User: The target is a C-type lectin domain-containing protein from Panagrolaimus davidi, possibly a single domain of it, and the binder is a nanobody.

Target sequence: MTCDYARKLCSNLSSTLTSIHSAKENIFIAGISLSNEYNATAYTAIGLIGEKNTWKWLDGTAYNFTNMYYWDDQIGTPKDGFCAYMRTQAQDIYLSTWFKHEVNFRGFKQAVCKMNANL

Starting nanobody: QVQLVESGGGLVQAGGSLRLSCAASGFTFRILAMAWYRQAPGKEREWVAAITYDTGKTRYADSVKGRFTISRDNAKNTVYLQMNSLKPEDTAVYYCNVEEADDDGRHYRYWGQGTQVTVSA

A model of the two together, with the target as the first chain:
């Protein structure tokens, strides 16, 4: 699935793609999303989107925690038309680490939705 | 074109040691990680150890923790696997794996041809 499909999936469940605000929460989300497939393509959509050269949570909460991978200011830099995913493969050296990808990327196997508080 | 060449395999008695090497060349993008996998006859390929390219953070399969050490030499783009206290169940073809990423978030994985490790009882 793509980032845009994952957003729609959560919206159809009266939910939003999850935000993440601490290392403990990051580990929890990785744990519930964990895949044991050998082929290390277990990418999990989270609610982070690039907008006006900043990262923003889709649920409107503050961007006060990150586990985004950065390298030479190129990989991980916020950009319009990009979203983030978490790597959730059990044996992955980058388990729980976030990476950016274009919103039309077709590689996410799952998404984590967070229920709206006023349901 | 990325090429991976493993070496250092061979026959060793139980309790012995071997050091595997994987020389990597032909990179177009940024290397994220280098890893070792192994495949015993009649079994699925399994992950053994990995190291991050930028920080040198390591992770090991439970079956090899305390016996195997992964390391790298940035100047040579080479990853190593030091295998100590070898057991017959470590007998397998060992494969090097490299992951690259581009600036658009596409990831690419490359495999070597493998090197045989045989541990006699």
């Amino acid at each position: 699935m793509t980032c845009d499909y994952a957003r729609k999936l959560c919206s159809n469940l009266s939910s939003t793609l999850t935000s993440i605000h601490s290392a403990k929460e990051n580990i929890f989300i990785a744990g519930i999303s964990l895949s044991n497939e050998y082929n290390a393509t277990a990418y999990t959509a989270i609610g982070l989107i690039g907008e006006k050269n900043t990262w923003k949570w889709l649920d409107g909460t503050a961007y006060n925690f990150t586990n985004m991978y950065y390298w030479d200011d190129q990989i991980g830099t916020p950009k319009d038309g990009f979203c983030a995913y978490m790597r959730t493969q059990a044996q992955d050296i980058y388990l729980s680490t976030w990476f950016k990808h274009e919103v039309n990327f077709r590689g996410f196997k799952q998404a984590v939705c967070k229920m709206n508080a006023n349901l | 074109q990325v090429q991976l060449v493993e070496s250092g395999g061979g026959l060793v008695q139980a309790g012995g040691s071997l050091r595997l090497s994987c020389a990597a060349s032909g990179f177009t993008f940024r290397i994220l990680a280098m890893a070792w996998y192994r495949q015993a006859p009649g079994k699925e390929r399994e992950w053994v150890a990995a190291i991050t390219y930028d920080t040198g953070k390591t992770r090991y399969a439970d079956s090899v923790k305390g016996r195997f050490t992964i390391s790298r030499d940035n100047a040579k783009n080479t990853v190593y696997l030091q295998m100590n206290s070898l057991k017959p169940e470590d007998t397998a073809v060992y494969y090097c794996n490299v992951e690259e990423a581009d600036d658009d978030g596409r990831h690419y994985r490359y495999w070597g041809q493998g090197t045989q490790v045989t541990v006699s009882a």

Where do they meet?

Model: The site combines target strands, carrying Arg87 and Phe99 to Glu102, with target loops around Tyr38, Tyr69 to Ile75 and Ala90 to Leu95. All structures and binding outcomes here are computed predictions, not measurements. Numbering is sequential along each chain, with no antibody scheme. Residues belong to the nanobody unless called the target's.

User: What does Y53K/D103N do?

Model: Tyr53 in CDR2 rests on target Trp71, while Asp103 in CDR3 grazes target Gln74, Ile75 and Lys100. The pair is predicted to be tolerated, without gain, so the starting design stays. Lys53 has no steady partner and Asn103 packs against target Gln74, so loss and gain may cancel.

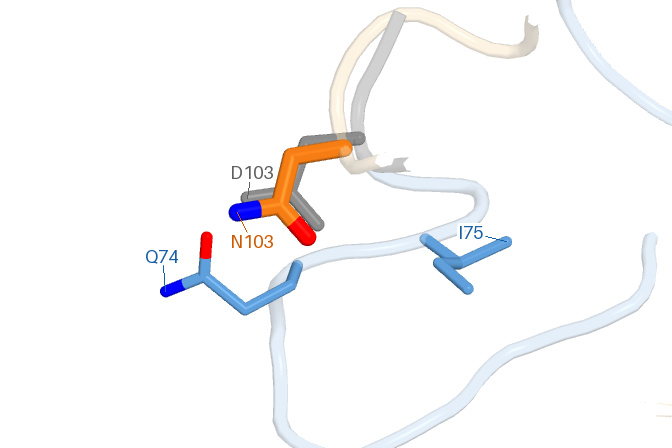
D103N beside target Gln74 and Ile75, with the old side chain gray, the new one orange and target residues blue. Throughout, dashed lines are the polar contacts of just the one model drawn; the text follows the consensus of the predictions, so the two can differ.

User: And T52A/D103Y?

Model: Thr52 in CDR2 lies against target Ile93 and Tyr94, and Asp103 has only its glancing contacts. This variant is predicted to stabilize the complex and becomes the best design so far. Ala52 only brushes those partners, while Tyr103 packs against target Gln74 and Ile75. The ring may cover that loop better, though either mutation could be responsible.

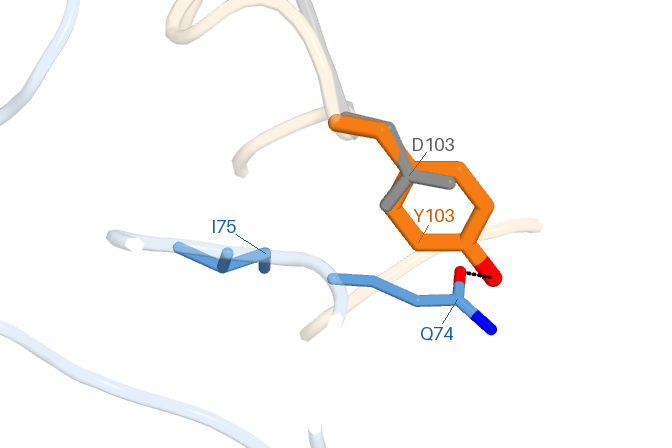
D103Y with target Gln74 and Ile75.

User: What about R30M/G105I?

Model: Arg30 in CDR1 hydrogen-bonds to target Tyr69 and lies against target Trp71 and Ile75. Gly105 in CDR3 makes a backbone hydrogen bond to target His101. The variant is less likely to bind, by the model, and is dropped. Ile105 keeps the backbone bond and Met30 the packing, but the bond to target Tyr69 goes, as does Arg106's salt bridge to target Glu102. Either loss could matter.

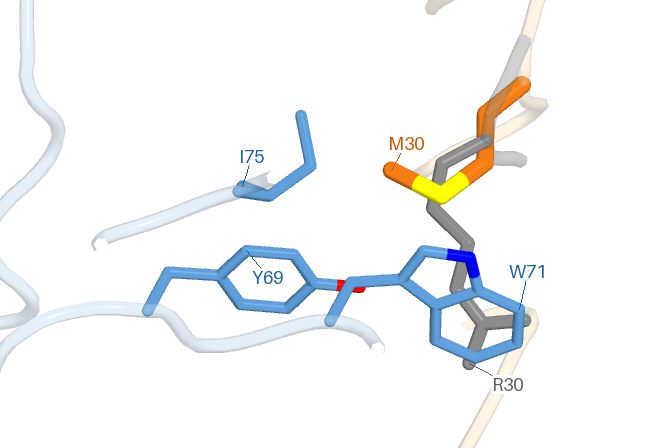
R30M with target Tyr69, Trp71 and Ile75.

User: How does R30Y/T58F fare?

Model: Arg30 has those same contacts, and Thr58 in CDR2 skims target Ile93. The pair is predicted to be damaging and is not kept. Phe58 stays peripheral, while Tyr30 retains only target Trp71, suggesting that arginine's hydrogen bond and wider packing are missed.

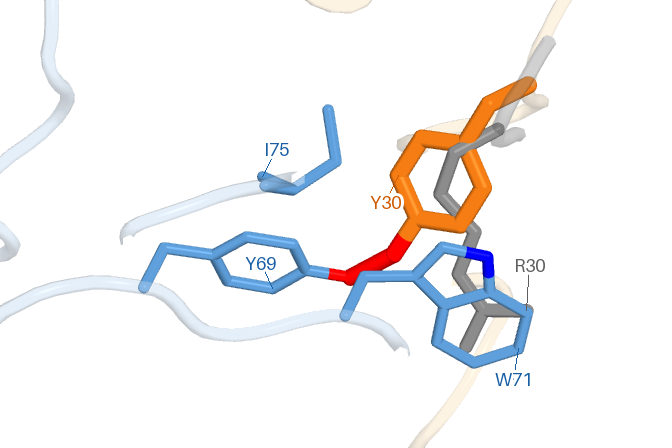
R30Y with target Tyr69, Trp71 and Ile75.

User: What happens with E99K/Y103W?

Model: Glu99 in CDR3 forms a salt bridge with target Arg87, and Tyr103 covers target Gln74 and Ile75. The variant is predicted to destabilize the complex severely and is discarded. The nanobody cannot be placed reliably, so its contacts are unknown. Lysine facing arginine plausibly causes repulsion, but tryptophan's bulk may contribute.

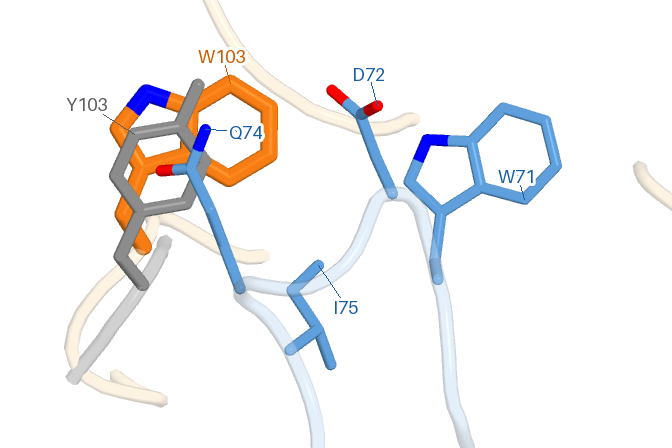
Y103W with target Trp71, Asp72, Gln74 and Ile75.

User: And Y53R/R106Y?

Model: Tyr53 now just grazes target Tyr94, and Arg106 in CDR3 pairs with target Glu102. These mutations are predicted to be advantageous, and both carry forward. Arg53 remains marginal, but Tyr106 packs against target His101, Glu102 and Phe105 and hydrogen-bonds to that glutamate. Asp104 also gains backbone hydrogen bonds to target His101 and Glu102. The ring probably helps seat CDR3 along this strand, outweighing the lost salt bridge.

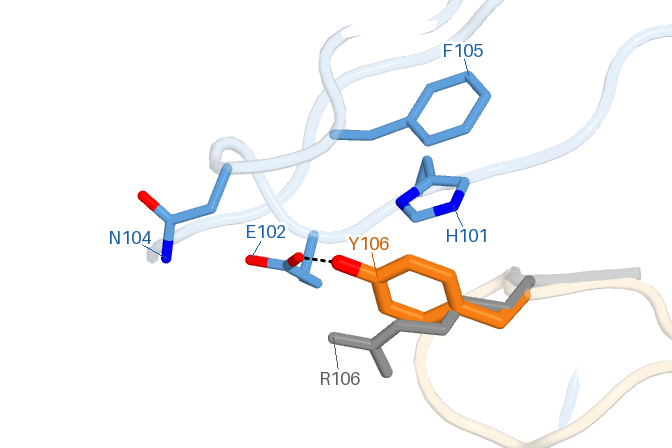
R106Y with target His101, Glu102, Asn104 and Phe105.

User: What does I31V/T58R change?

Model: Ile31 in CDR1 has no lasting target contact, and Thr58 skims target Ile93. By the model, binding is about as likely as before, so neither mutation is kept. Both new side chains stay just as peripheral, which probably explains it.

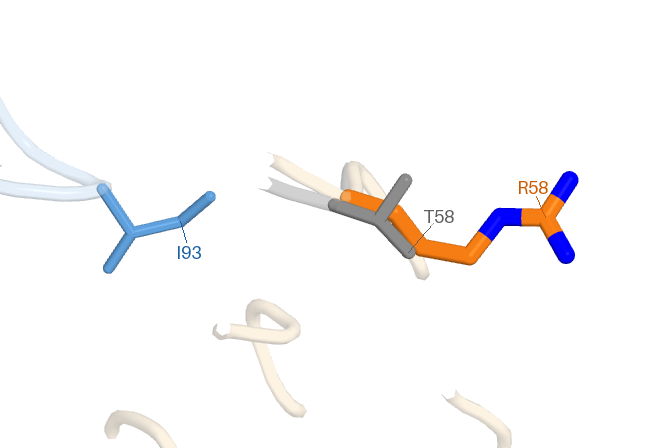
T58R with target Ile93.

User: How about T55S/D104M?

Model: Thr55 in CDR2 has no steady partner, while Asp104 adds packing against target Glu102 to its backbone bonds. The pair is predicted to be tolerated but is not adopted. Ser55 stays free. Met104 loses the bond to target His101, keeps the one to target Glu102 and reaches target Phe82, perhaps an even trade.

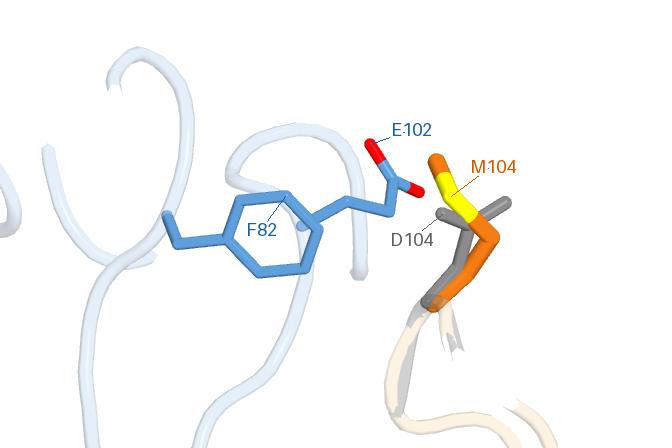
D104M with target Phe82 and Glu102.

User: And R59N/D104N?

Model: Arg59 in CDR2 hydrogen-bonds to the target backbone at Ala90 and Asp92 and leans on target Gln91 and Ile93. Asp104 holds the strand as before. The predicted effect is neutral, leaving the best design so far unchanged. Asn59 bonds to the backbone of target Gln91 instead, and Asn104 keeps both backbone bonds, so the amides seem adequate substitutes.

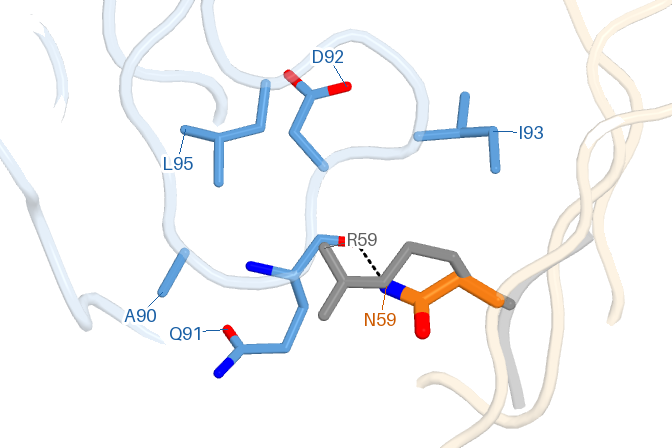
R59N with target Ala90, Gln91, Asp92 and Ile93.

User: What comes of A52F/E99V?

Model: Ala52 brushes target Ile93 and Tyr94, and Glu99 pairs with target Arg87. This variant is far less likely to bind, by the model, and is dropped. No dependable binding arrangement emerges. Valine cannot form the salt bridge, and phenylalanine may crowd the target loop, but their effects cannot be separated.

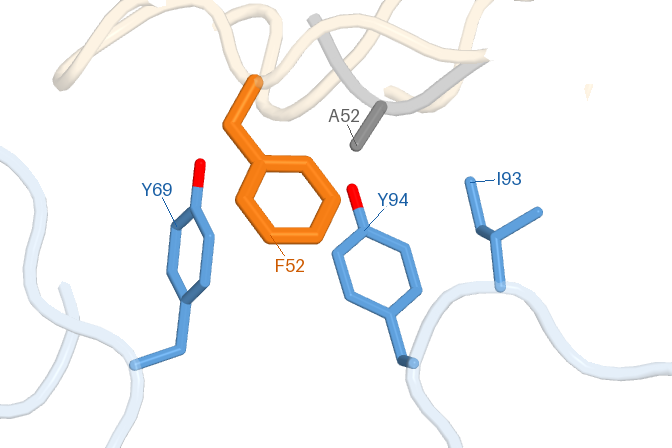
A52F with target Tyr69, Ile93 and Tyr94.

User: What about D102K/Y103I?

Model: In CDR3, Asp102 grazes target Ile75, and Tyr103 currently rests on target Gln74. The pair is predicted to destabilize the complex and is set aside. Ile103 keeps that packing, while Lys102 finds no steady partner. Asp104's hydrogen bond to target His101 and Tyr106's to target Glu102 disappear, suggesting that CDR3 shifts, at a cost that new packing by Phe29 does not repay.

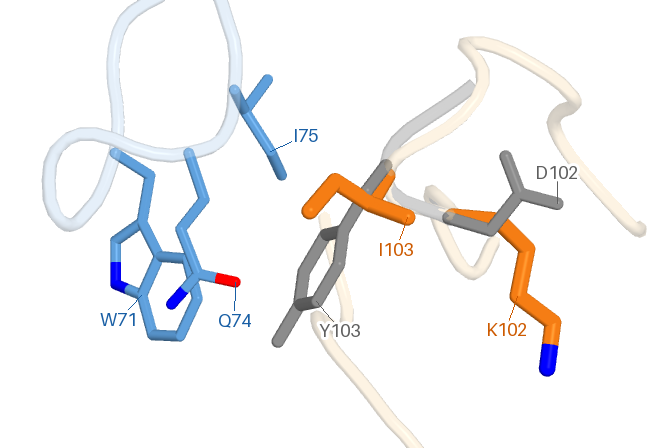
D102K/Y103I with target Trp71, Gln74 and Ile75.

User: How does D104N/Y106K fare?

Model: Both original residues hold target His101 and Glu102, and Tyr106 also reaches target Phe105. The change is predicted to be highly damaging and is discarded. Lys106 merely skims target His101, and Asn104 packs against target Phe82 and Glu102 without its backbone bonds. Since D104N is tolerated alongside R59N, losing the tyrosine is the likelier cause.

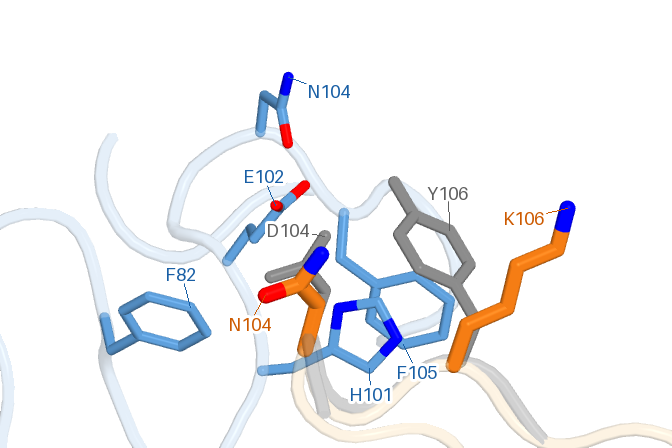
D104N/Y106K with target Phe82, His101, Glu102 and Phe105.

User: And I31V/H107L?

Model: Ile31 lacks a steady partner, while His107 in CDR3 hydrogen-bonds to target Arg87 and touches target Phe99. The variant is more likely to bind, by the model, and becomes the best design so far. Val31 grazes target Tyr69, and Leu107 settles against target Thr41 and Tyr43. I31V brings no gain alongside T58R, so leucine's hydrophobic packing is the more probable explanation.

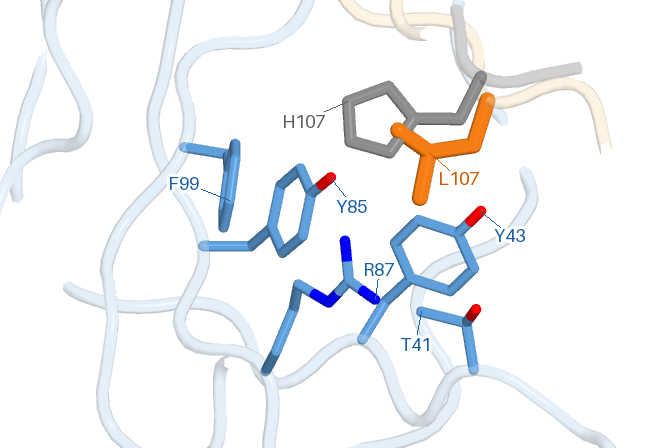
H107L with target Thr41, Tyr43, Tyr85, Arg87 and Phe99.

User: What does R30L/Y106H do?

Model: Arg30 hydrogen-bonds to target Tyr69 and Tyr106 to target Glu102, each amid packing contacts. The mutations are predicted to destabilize the complex greatly and are not kept. Leu30 packs without the hydrogen bond, and His106 retains only target His101. Weakening two separate anchors probably explains the size of the effect.

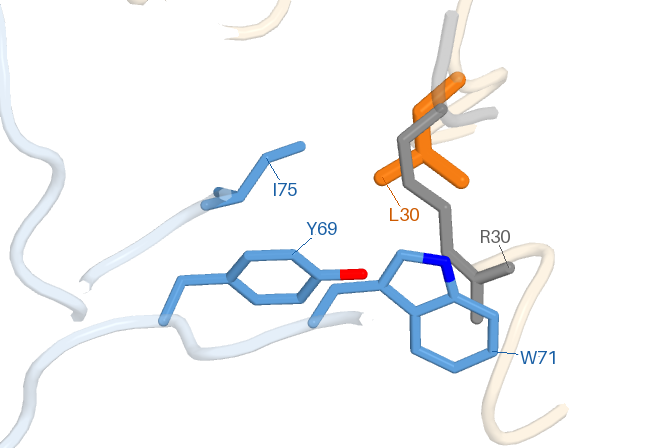
R30L with target Tyr69, Trp71 and Ile75.

User: How about G105A/Y106V?

Model: Gly105 bonds through its backbone to target His101, and Tyr106 spans target His101, Glu102 and Phe105. By the model, binding becomes much less likely, so the variant is dropped. Ala105 trades its bond for contact with target Lys100, and Val106 hardly reaches target His101. Valine seems too short to replace the ring, and losing glycine's flexibility may add strain.

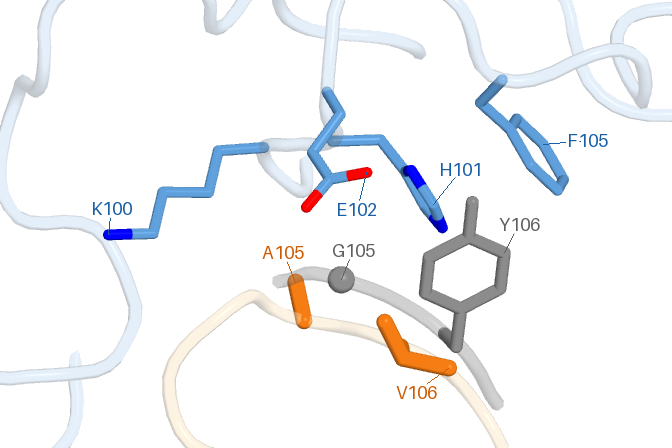
G105A/Y106V with target Lys100, His101, Glu102 and Phe105.

User: What happens with R30H/Y103R?

Model: Arg30 bonds to target Tyr69 and shares target Trp71 and Ile75 with Tyr103, which also touches target Gln74. The pair is predicted to be tolerated, though it does not carry forward. Arg103 keeps only target Gln74, while His30 packs against and hydrogen-bonds to target Tyr69 and Trp71. The methionine, tyrosine and leucine variants all lack the bond to target Tyr69, which supports its importance.

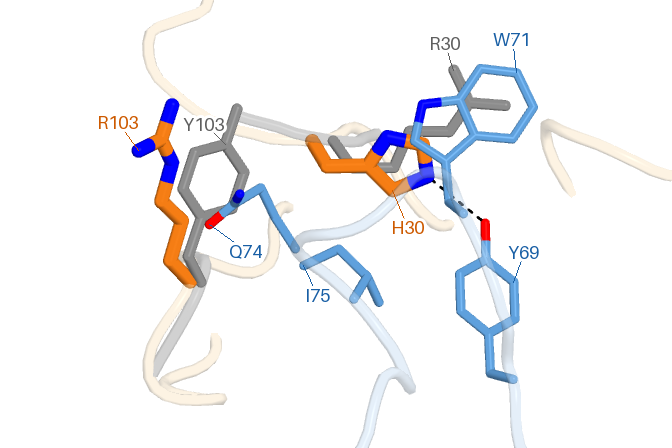
R30H/Y103R with target Tyr69, Trp71, Gln74 and Ile75.

User: And A33Q/D104Y?

Model: Ala33 in CDR1 lightly touches target Ile93 and Tyr94, and Asp104 holds target His101 and Glu102. This variant is predicted to be damaging and is set aside. Gln33 packs against target Ile93 and Tyr104 preserves the strand contacts, so the local contacts do not explain it. Elsewhere, framework Trp47 loses a backbone bond to target Tyr38 and Tyr103 leaves target Trp71, hinting at a wider shift.

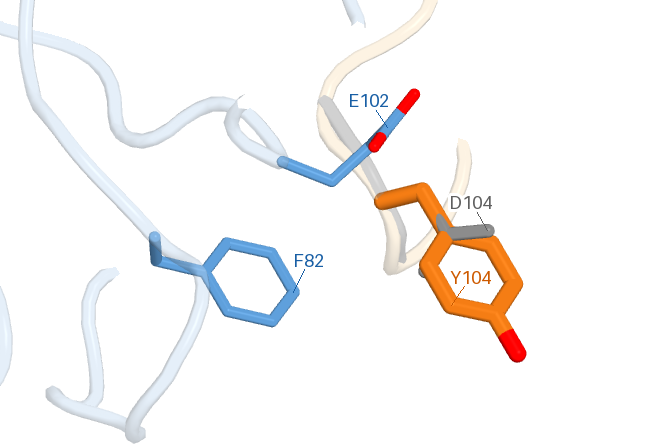
D104Y with target Phe82 and Glu102.

User: What about A52Y/T58M?

Model: Both old residues skim target Ile93, and Ala52 also brushes target Tyr94. The pair is predicted to be severely damaging and is discarded. Met58 has no steady contact. Tyr52 packs against both target residues and bonds to the isoleucine's backbone, but Lys57 loses target Ile93 and Arg59 its bond to target Ala90. The large ring may displace its neighbors.

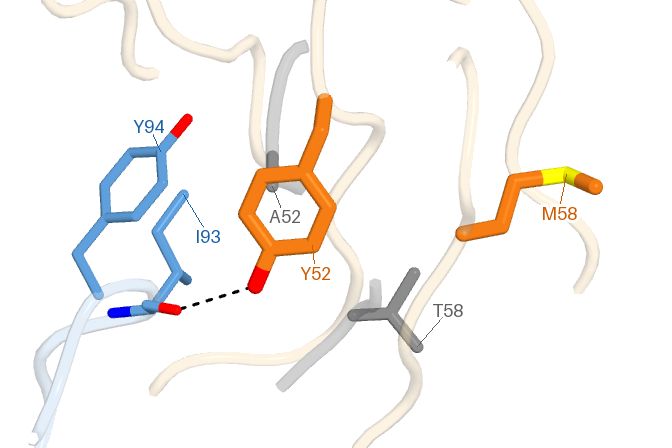
A52Y/T58M with target Ile93 and Tyr94.

User: How does E99L/L107H fare?

Model: Glu99 pairs with target Arg87, and Leu107 lies against target Thr41 and Tyr43. The variant is predicted to destabilize the complex strongly and is dropped. Leu99 only grazes target Arg87 and Tyr94, while His107 bonds to target Tyr85 and Arg87 and touches target Phe99. The missing salt bridge probably compounds the loss of Leu107's packing.

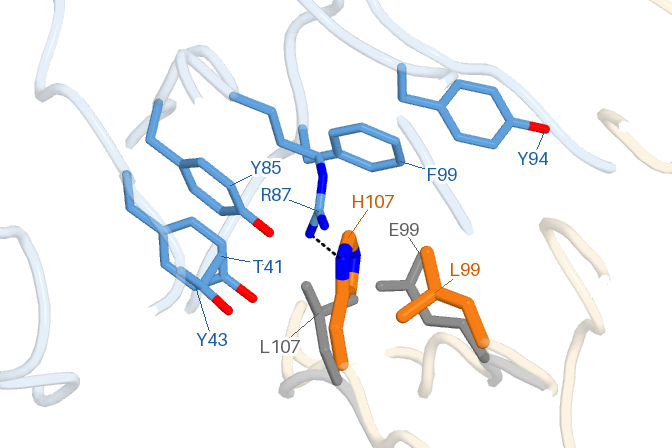
E99L/L107H with target Thr41, Tyr43, Tyr85, Arg87, Tyr94 and Phe99.

User: Which design is best overall?

Model: The one carrying I31V/T52A/Y53R/D103Y/R106Y/H107L. By the model, it is far more likely to bind than the starting nanobody, and its interface is confidently predicted.

Final sequence: QVQLVESGGGLVQAGGSLRLSCAASGFTFRVLAMAWYRQAPGKEREWVAAIARDTGKTRYADSVKGRFTISRDNAKNTVYLQMNSLKPEDTAVYYCNVEEADYDGYLYRYWGQGTQVTVSA

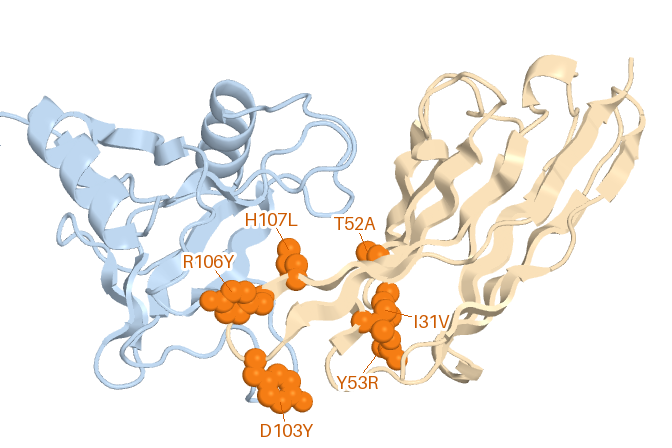
The final complex, with the target pale blue, the nanobody pale orange and side chains that differ from the start as orange spheres.

User: What does this target want from a binder?

Model: Because the mutations come in pairs, individual roles are inferred. In CDR3, the predictions favor an acid at 99 facing target Arg87, tyrosine at 106 across target His101, Glu102 and Phe105, and leucine at 107 against target Thr41 and Tyr43. Positions 104 and 105 supply backbone hydrogen bonds, with some side-chain freedom at 104 and glycine preferred at 105. Tyrosine suits 103 but appears replaceable.

Elsewhere, they favor arginine or histidine at 30, hydrogen-bonding to target Tyr69 while packing against target Trp71, a small residue at 52, and a hydrogen-bond donor at 59. Leu32, Trp47 and Asp54 also make contacts but are untested. The predictions argue against removing the acid at 99, replacing the tyrosine at 106, putting a purely hydrophobic side chain at 30, or placing an aromatic ring at 52, even when it adds contacts.